The starting design is a 76-residue helical minibinder directed against a lysozyme inhibitor LprI-like N-terminal domain-containing protein from Rhodomicrobium. All structures and effects described here come from a prediction model and may not correspond to real binding.

Target sequence: MRIFFAFFICMAASSHARAEEVRQPLDACLDKAMSTAATVDCIGRDFERNDAELNRIYKTLLEKNSSEDDAQEIRGRLIESQRAWLKFRDTNCNWRGSVMLGGTGEKVIVSGCVNQMTIDRVKELKAD

Starting design: MSEEEEEEKVKKNKKEIRKYLKELEELAKKLGPERTREYKFVKAIAEDTLESNDLKQASYLVNLMRRMAEKYKKEL

A model of the two together, with the target as the first chain:
């Protein structure tokens, strides 16, 4: 008994559904920005999203270990860490903006720095 | 500094800015989307700076772009 390979032309549904690289909202906004003011607005909208995510993660961490014997001390250390980090973020980014001191470029540098540090802090707190 | 000397320095800085825009674009493409985003920030600043005659801002931008290019080359 011979086994024949059935010759099926599998017309693989042409998945022109190749995984397209998903463009981040910030990048799409920046591609349309025609000024430093528009660029700062793009960054500010992205910051609003990242700040909201940071606050969500932070609230989750505040409630973590709430049934532990040392819950109040652990929570207090987190509160102090976040307050210190916020102050550092803002003062650090203001200092970095000095590379373009006194112009509209300063705002691009400062807001970009604040947004990136916020993104990185979200990652750090998620990894806890 | 005379107005003529200031104009000449601005023109020199604008030539360097245009050179760095080309270099940073190429380097950022090789490095990926995060560096490409940084390039877009600097490109927006450069476009505003190239349309002005502000010597201080042009000098600041040349310094920034030079340091960015040095950093990007180390990351290749």
């Amino acid at each position: 008994m011979r086994i024949f390979f059935a010759f099926f032309i599998c017309m693989a549904a042409s998945s022109h559904a190749r995984a397209e690289e998903v463009r981040q909202p910030l990048d799409a906004c920046l591609d349309k920005a025609m000024s430093t003011a528009a660029t700062v607005d793009c960054i500010g909208r992205d910051f609003e999203r990242n700040d909201a995510e940071l606050n969500r993660i932070y609230k989750t961490l505040l409630e973590k270990n709430s049934s532990e014997d040392d819950a109040q001390e652990i929570r207090g250390r987190l509160i102090e860490s976040q307050r210190a980090w916020l102050k550092f973020r803002d003062t650090n980014c203001n200092w970095r903006g000095s590379v373009m001191l006194g112009g509209t470029g300063e705002k691009v540098i400062v807001s970009g720095c604040v947004n990136q540090m916020t993104i990185d802090r979200v990652k750090e707190l998620k990894a806890d | 500094m005379s107005e003529e000397e200031e104009e000449e320095k601005v023109k020199k800085n604008k030539k360097e800015i245009r050179k760095y825009l080309k270099e940073l674009e190429e380097l950022a493409k090789k490095l990926g989307p995060e560096r490409t985003r940084e390039y877009k920030f600097v490109k927006a600043i450069a476009e505003d700076t190239l349309e002005s005659n502000d010597l201080k801002q042009a000098s600041y931008l040349v310094n920034l772009m030079r340091r960015m290019a040095e950093k990007y080359k180390k990351e290749l």

The binder meets the target with its second and third helices. On helix 2, Arg37 and Lys40 form salt bridges with target Asp27 and Asp31, and rest against target Leu26 and Leu30, respectively. Binder Phe41 lies among target Leu30, Ile43, Val108 and Gly112, and binder Ile45 against target Gly105, Val108 and Ile109. Binder Ala44 meets target Thr39, and binder Asp48 hydrogen bonds to target Thr36. From helix 3, Tyr60, Leu61 and Leu64 cover the target's Val99 to Leu101 stretch, while binder Gln57 hydrogen bonds to the backbone of target Leu101.

Each candidate is built on, and compared with, the best design so far, called the template.

## Candidate 1

Q57L+R67L is predicted to be strongly deleterious. In the template's helix 3, Gln57 bonds to the target Leu101 backbone and Arg67 only grazes target Val99. Leucine side chains cannot form hydrogen bonds, and the second change also removes a positive charge. The model cannot place this candidate reliably, so there are no new contacts to explain the result.

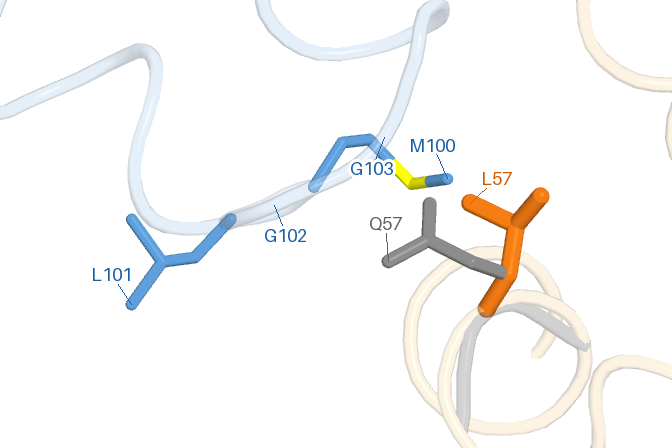
Q57L, with the variant laid onto the template's pose near target Met100 to Gly103; the old side chain is gray, the new one orange and the target's residues blue. In every panel, a dashed line is a polar contact in that particular model; the discussion ignores those that don't recur across predictions.

## Candidate 2

With I45Y+Y60D, the binder is predicted to bind much more weakly. No dependable pose emerges. Tyrosine may be too large for the space binder Ile45 fills beside target Gly105, Val108 and Ile109. Aspartate, meanwhile, brings a charge to where binder Tyr60 covered nonpolar target Val99, Met100 and Leu101. Either could be responsible.

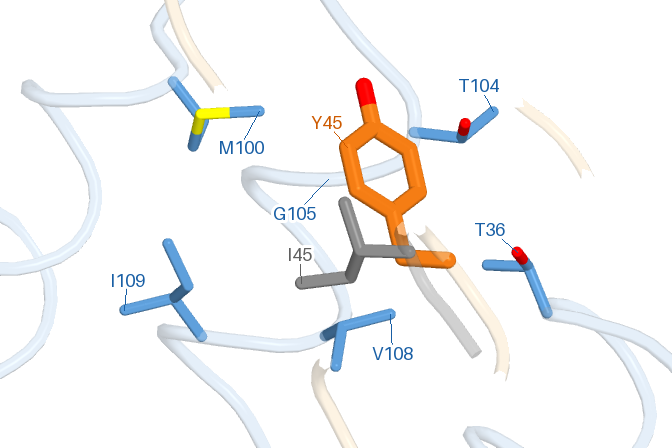
I45Y beside target Thr36, Met100, Thr104, Gly105, Val108 and Ile109.

## Candidate 3

The predicted effect of D48E+L61F is strongly negative. Binder Glu48 keeps the hydrogen bond to target Thr36 and reaches Thr104, and binder Phe61 still meets target Met100. However, the binder shifts: its Ile45, Tyr60 and Leu64 leave target Ile109, Leu101 and Val99, respectively, and contacts appear with target Phe4 and Phe7. The larger side chains may disturb the original fit.

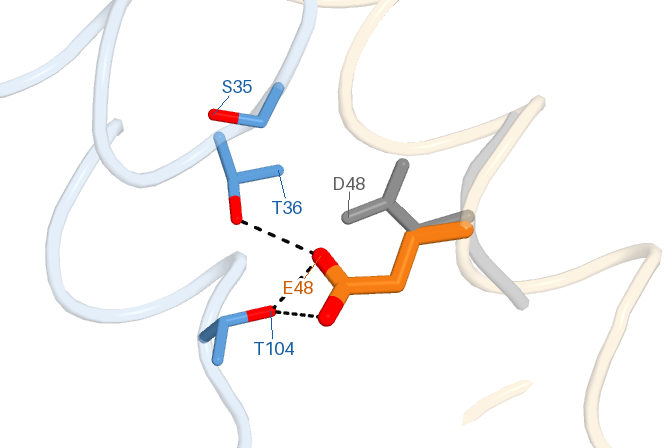
D48E with target Ser35, Thr36 and Thr104.

## Candidate 4

D48L+Y60M makes the binder far less likely to bind, by the model. Binder Leu48 touches target Thr36 and Thr104 but cannot make aspartate's hydrogen bond. Binder Met60 retains target Met100 and Leu101 while losing Val99. Setting a nonpolar side chain against threonine hydroxyls is a plausible cost, though it is not tested alone.

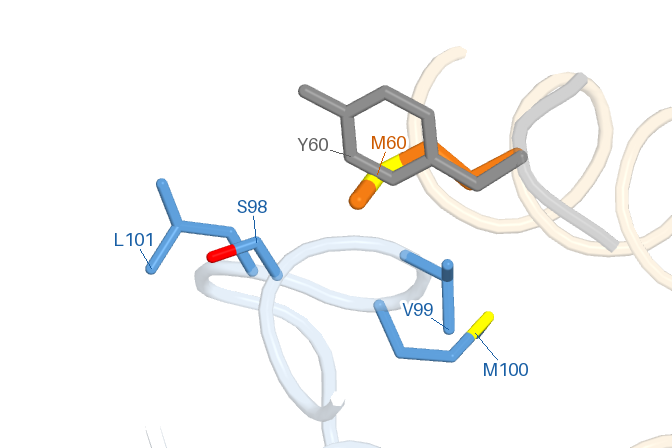
Y60M alongside target Ser98, Val99, Met100 and Leu101.

## Candidate 5

R37L+L64S is predicted to be highly deleterious. Leucine cannot reproduce the salt bridge from binder Arg37 to target Asp27, and small, polar serine offers little of the surface that binder Leu64 laid over target Val99 and Met100. Both helices thus give up an interaction, which may be why the model finds no convincing arrangement.

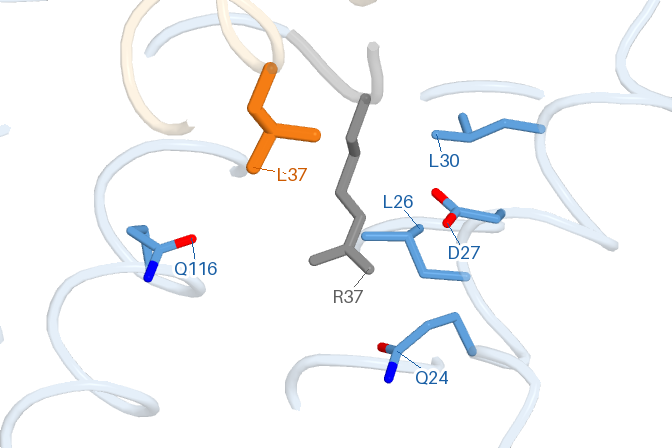
R37L near target Gln24, Leu26, Asp27, Leu30 and Gln116.

## Candidate 6

I45L+L64F is predicted to bind far more weakly than the template. Its position on the target is uncertain. Both changes preserve hydrophobicity, but leucine branches differently from binder Ile45, which fits against target Gly105, Val108 and Ile109, and phenylalanine is bulkier than binder Leu64. Shape therefore seems to matter at one or both sites.

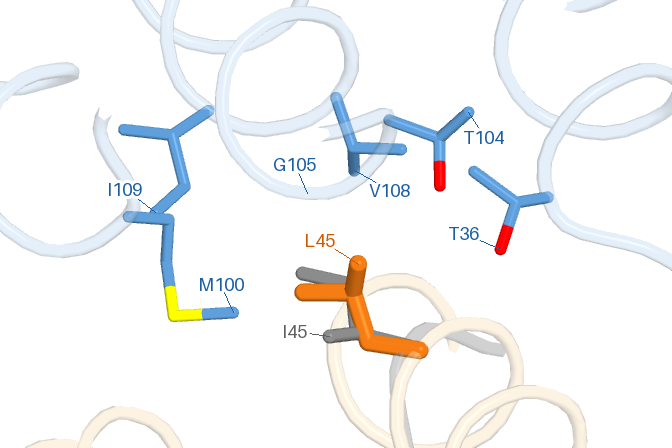
I45L among target Thr36, Met100, Thr104, Gly105, Val108 and Ile109.

## Candidate 7

For R37A+A44S, the predicted effect is markedly negative. Binder Ala37 is too short to reach target Leu26 or Asp27, while binder Ser44 keeps alanine's contact with target Thr39. Binder Lys40 picks up a salt bridge to target Asp27, apparently without compensating. Losing the arginine is the more visible cost, but the added hydroxyl may also contribute.

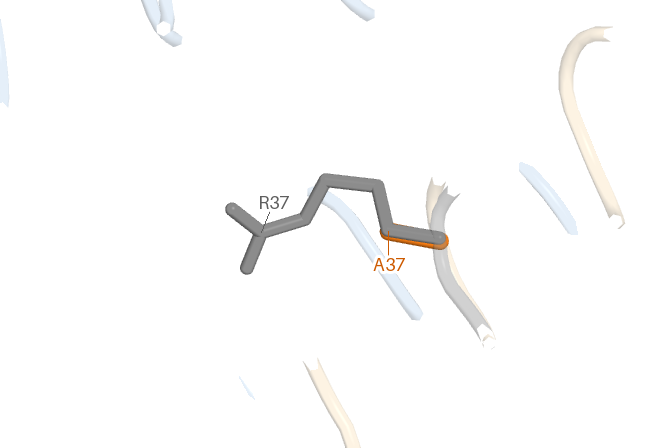
R37A, with the old binder laid onto the new pose and no target residue close enough to draw.

## Candidate 8

By the model, Q57N+L64Y is much less likely to bind. The shorter binder Asn57 loses the bond to the target Leu101 backbone and only brushes Gly103. Binder Tyr64 keeps target Val99 and Met100 and extends to Ile109. That added contact brings no net benefit, and the cost of the ring cannot be separated from that of the lost bond.

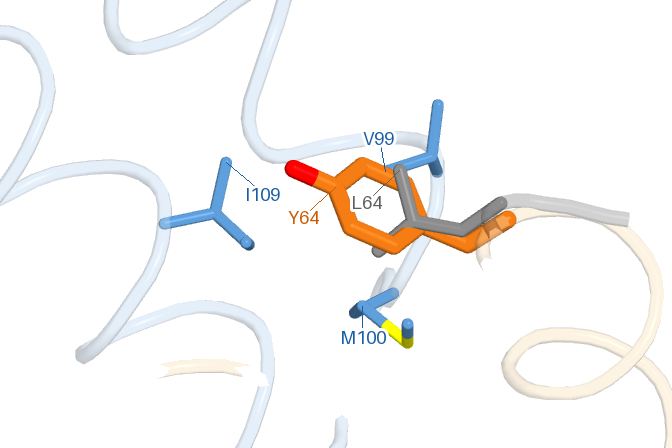
L64Y against target Val99, Met100 and Ile109.

## Candidate 9

Q57L+Y60G is predicted to be neutral, so the template is unchanged. Binder Leu57 trades its backbone hydrogen bond for contact with target Met100 and Gly103, and binder Gly60 has almost no contact left. Elsewhere, binder Ile45 gains target Met100 as binder Leu64 loses it, and binder Asp48 switches its bond from target Thr36 to Thr104.

Neither Gln57 nor Tyr60 of the binder appears indispensable. Since Q57L is tolerated here, suspicion in candidate 1 falls on R67L or on that particular pairing.

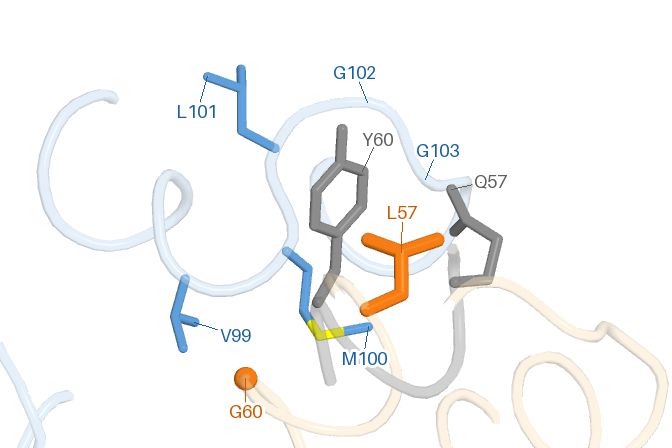
Q57L+Y60G beside target Val99 to Gly103.

## Candidate 10

The pair R37H+A44L is predicted to be severely deleterious. The model settles on no trustworthy pose. Histidine is shorter than arginine and mostly uncharged, making it a poor salt-bridge partner for target Asp27. Leucine may also crowd target Thr39, which binder Ala44 already reaches with just a methyl group.

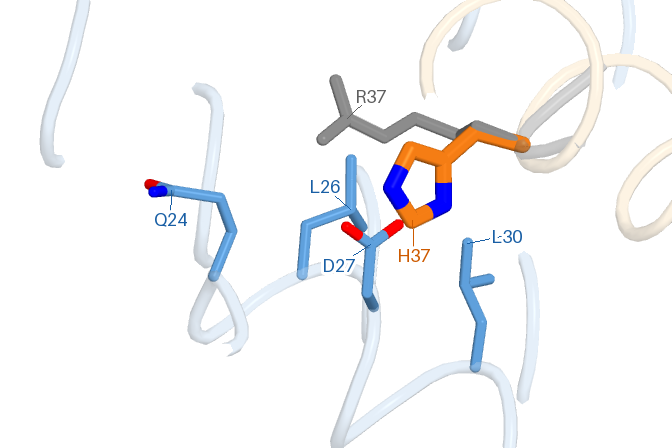
R37H, with the variant laid onto the template's pose near target Gln24, Leu26, Asp27 and Leu30.

## Candidate 11

K40R+L64E is predicted to bind much more weakly. Binder Arg40 pairs with target Asp27 as well as Asp31, but approaches the positively charged target Arg23. Binder Glu64 puts a carboxylate against target Val99 and loses Met100. Binder Gln57 also loses its backbone bond, and binder Glu34 nears the like-charged target Asp120. Charge on the nonpolar patch is a likely liability, though not the only one.

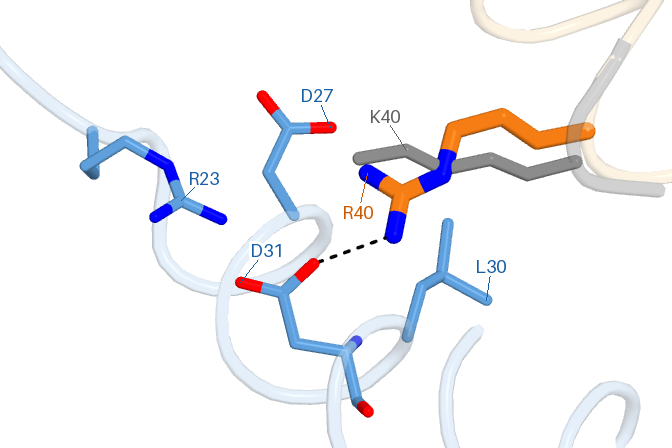
K40R with target Arg23, Asp27, Leu30 and Asp31.

## Candidate 12

K40H+I45L has a large negative predicted effect. Binder His40 stays against target Leu30 but loses the salt bridge to Asp31. Binder Leu45 keeps isoleucine's partners and adds target Met100. The pose shifts, however, separating binder Phe41 from target Val108 and binder Asp48 from target Thr36. Either the lost charge or the altered branching could unsettle helix 2.

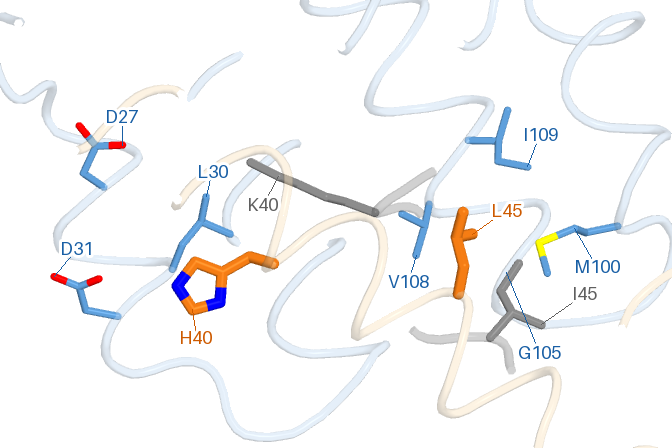
I45L+K40H with target Asp27, Leu30, Asp31, Met100, Gly105, Val108 and Ile109.

## Candidate 13

E34D+E47N is predicted to be beneficial and becomes the template. Both changes lie in helix 2. Binder Glu34 only skimmed target Lys123, and Asp34 has no lasting contact. Binder Glu47 had no stable partner, whereas Asn47 hydrogen bonds to the backbone of target Met34. Binder Phe41, Ile45 and Asp48 also gain contact with target Thr39, Thr36 and Ser35, respectively.

An amide can both donate and accept hydrogen bonds, which suits exposed loop backbone. Asn47 may therefore seat the helix better, although its effect is not isolated.

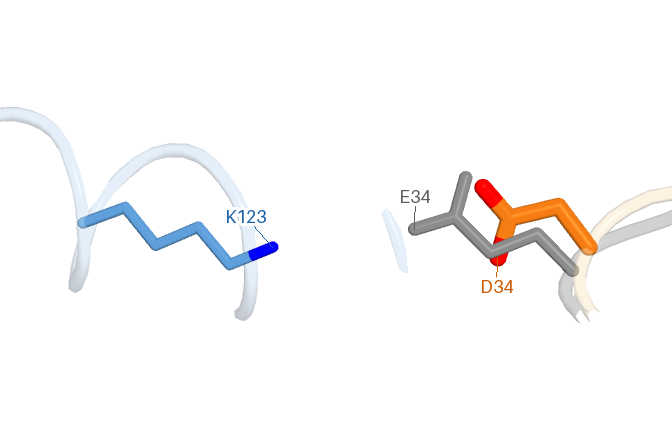
E34D near target Lys123.

## Candidate 14

F41M+A44G is predicted to bind more weakly than the new template. Binder Met41 keeps target Leu30, Thr39 and Ile43 but loses the ring's contacts with Val108 and Gly112. Binder Gly44 gives up target Thr39 and hydrogen bonds to Thr36 through its backbone, while binder Asn47 loses its bond. A less well filled hydrophobic site, or glycine's low helix propensity, could explain the decline.

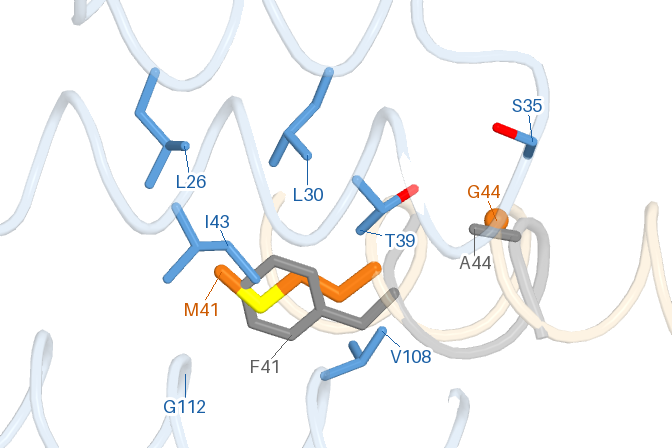
F41M+A44G with target Leu26, Leu30, Ser35, Thr39, Ile43, Val108 and Gly112.

## Candidate 15

R37E+R67M leaves the binder far less likely to bind, according to the model. Binder Glu37 cannot pair with target Asp27 and barely reaches Leu26, Leu30 and Gln116, while binder Met67 has no persistent contact. The pose moves, parting binder Phe41 from target Gly112 and breaking the bond from binder Asn47. Reversing the charge beside an acidic target residue is probably unfavorable, though losing binder Arg67 may matter too.

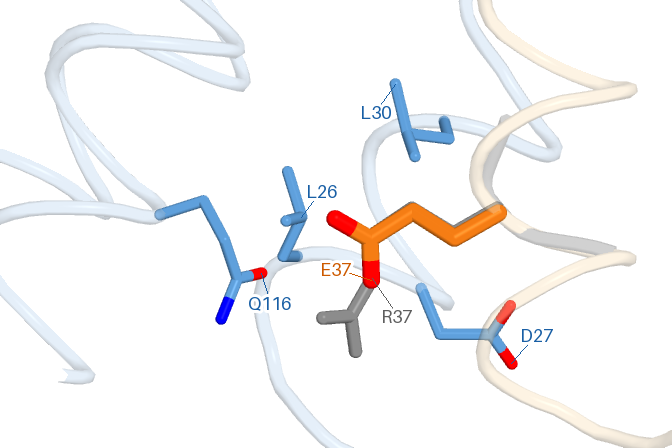
R37E near target Leu26, Asp27, Leu30 and Gln116.

## Candidate 16

The predicted effect of F41Y+Y60R is positive, and both changes enter the template. Binder Tyr41 preserves all of phenylalanine's contacts. Binder Arg60 still lies along target Met100 and Leu101 and adds a hydrogen bond to the Leu101 backbone. Binder Asp48 gains a bond to target Thr104 while leaving Ser35, and binder Gln57 reaches target Gly103, although binder Lys40 nears the like-charged target Arg23.

Arginine's aliphatic stem can cover nonpolar side chains while its tip bonds to backbone. This may account for the gain, but tyrosine could share the credit.

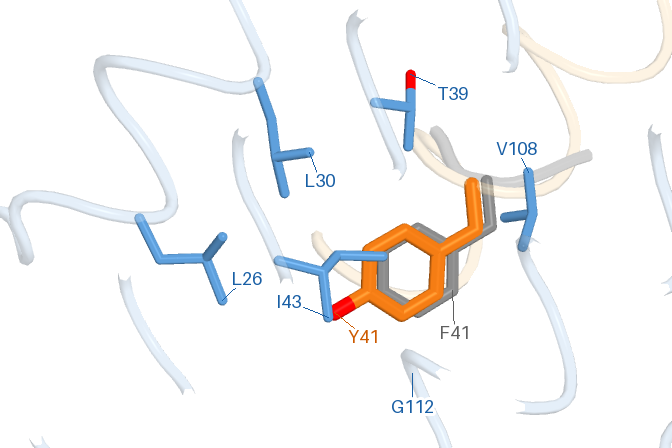
F41Y among target Leu26, Leu30, Thr39, Ile43, Val108 and Gly112.

## Candidate 17

E7A+K15A is predicted to be neutral and is not carried forward. Both positions are on binder helix 1, and neither engages the target before or after. Removing these opposite charges also leaves the net charge as it was.

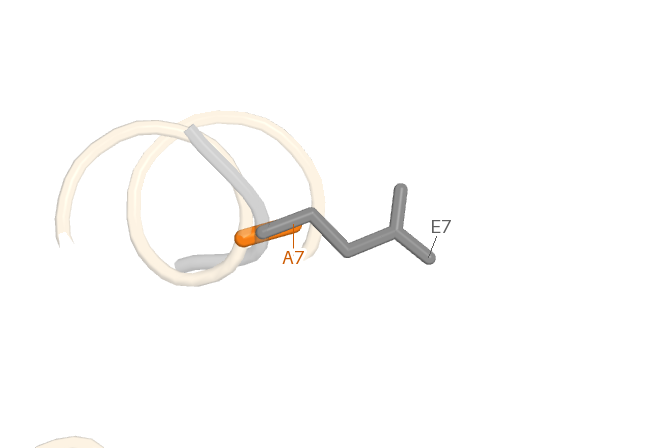
E7A, with no target residue close enough to draw.

## Candidate 18

With E16K+S52A, predicted binding is essentially unchanged, and the template is retained. Binder positions 16, in helix 1, and 52, in a loop, have no regular contact with the target. Binder Lys40 is no longer close to target Arg23, without evident benefit, suggesting that this repulsion is minor.

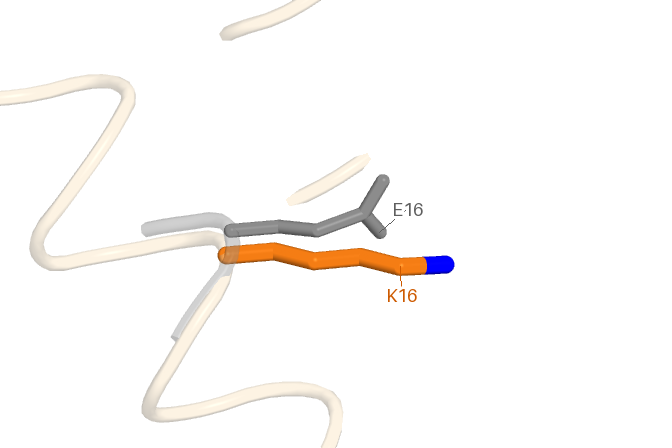
E16K, with no target residue near enough to be shown.

## Candidate 19

The predicted effect of T49L+Y72F is neutral, and neither change is kept. Neither original residue holds a contact with the target. Binder Leu49, in helix 2, now grazes target Met100, while Phe72, in helix 3, remains uninvolved. Binder Asn47 and Asp48 lose their bonds to target Met34 and Thr104, so those bonds may be individually modest or offset by something the contacts do not reveal.

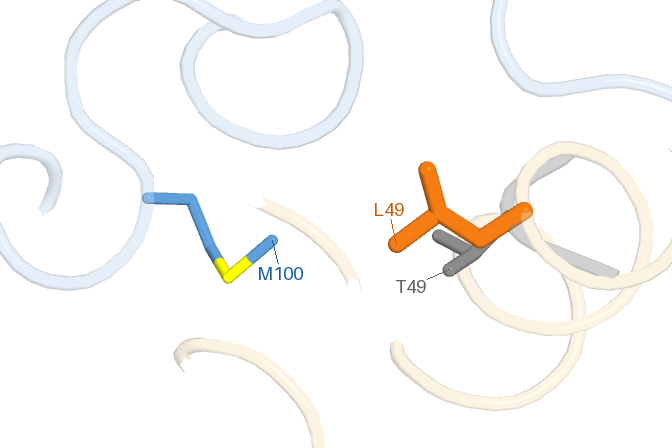
T49L beside target Met100.

## The resulting design

The best design is candidate 16, which carries E34D+F41Y+E47N+Y60R relative to the start. It is predicted to bind much more tightly than the starting design, and the model is confident in its interface.

Final sequence: MSEEEEEEKVKKNKKEIRKYLKELEELAKKLGPDRTREYKYVKAIANDTLESNDLKQASRLVNLMRRMAEKYKKEL

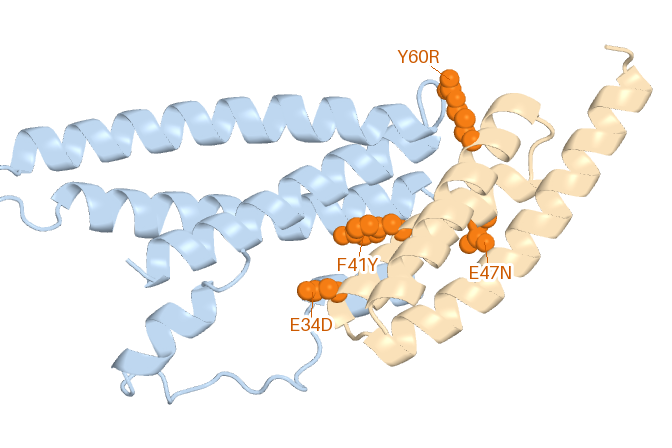
The final complex, with the target pale blue, the binder pale orange and side chains that differ from the start as orange spheres.

## What the predictions favor

Because changes come in pairs, these preferences are inferences. At the center, the predictions favor an aromatic ring at binder position 41, against target Leu30, Thr39, Ile43, Val108 and Gly112. Around it they favor the original nonpolar shapes: alanine at binder 44, isoleucine at 45, and leucines at 61 and 64 over the target's Val99 and Met100 patch.

At the edges, they favor arginine at binder 37 and lysine at 40, facing target Asp27 and Asp31. Short polar side chains suit the target's Met34 to Thr36 stretch, with asparagine at binder 47 and aspartate at 48. The target Leu101 backbone is well served by binder Gln57 and Arg60, although leucine and glycine together are tolerated there. Binder Arg67 makes little contact, yet both candidates that replace it fare poorly.

The predictions argue against removing or reversing the charge at binder 37, placing acidic side chains on the patch around target Met100, and adding bulk at binder 44, 45, 61 or 64. The changes tried on helix 1 offer no predicted gain.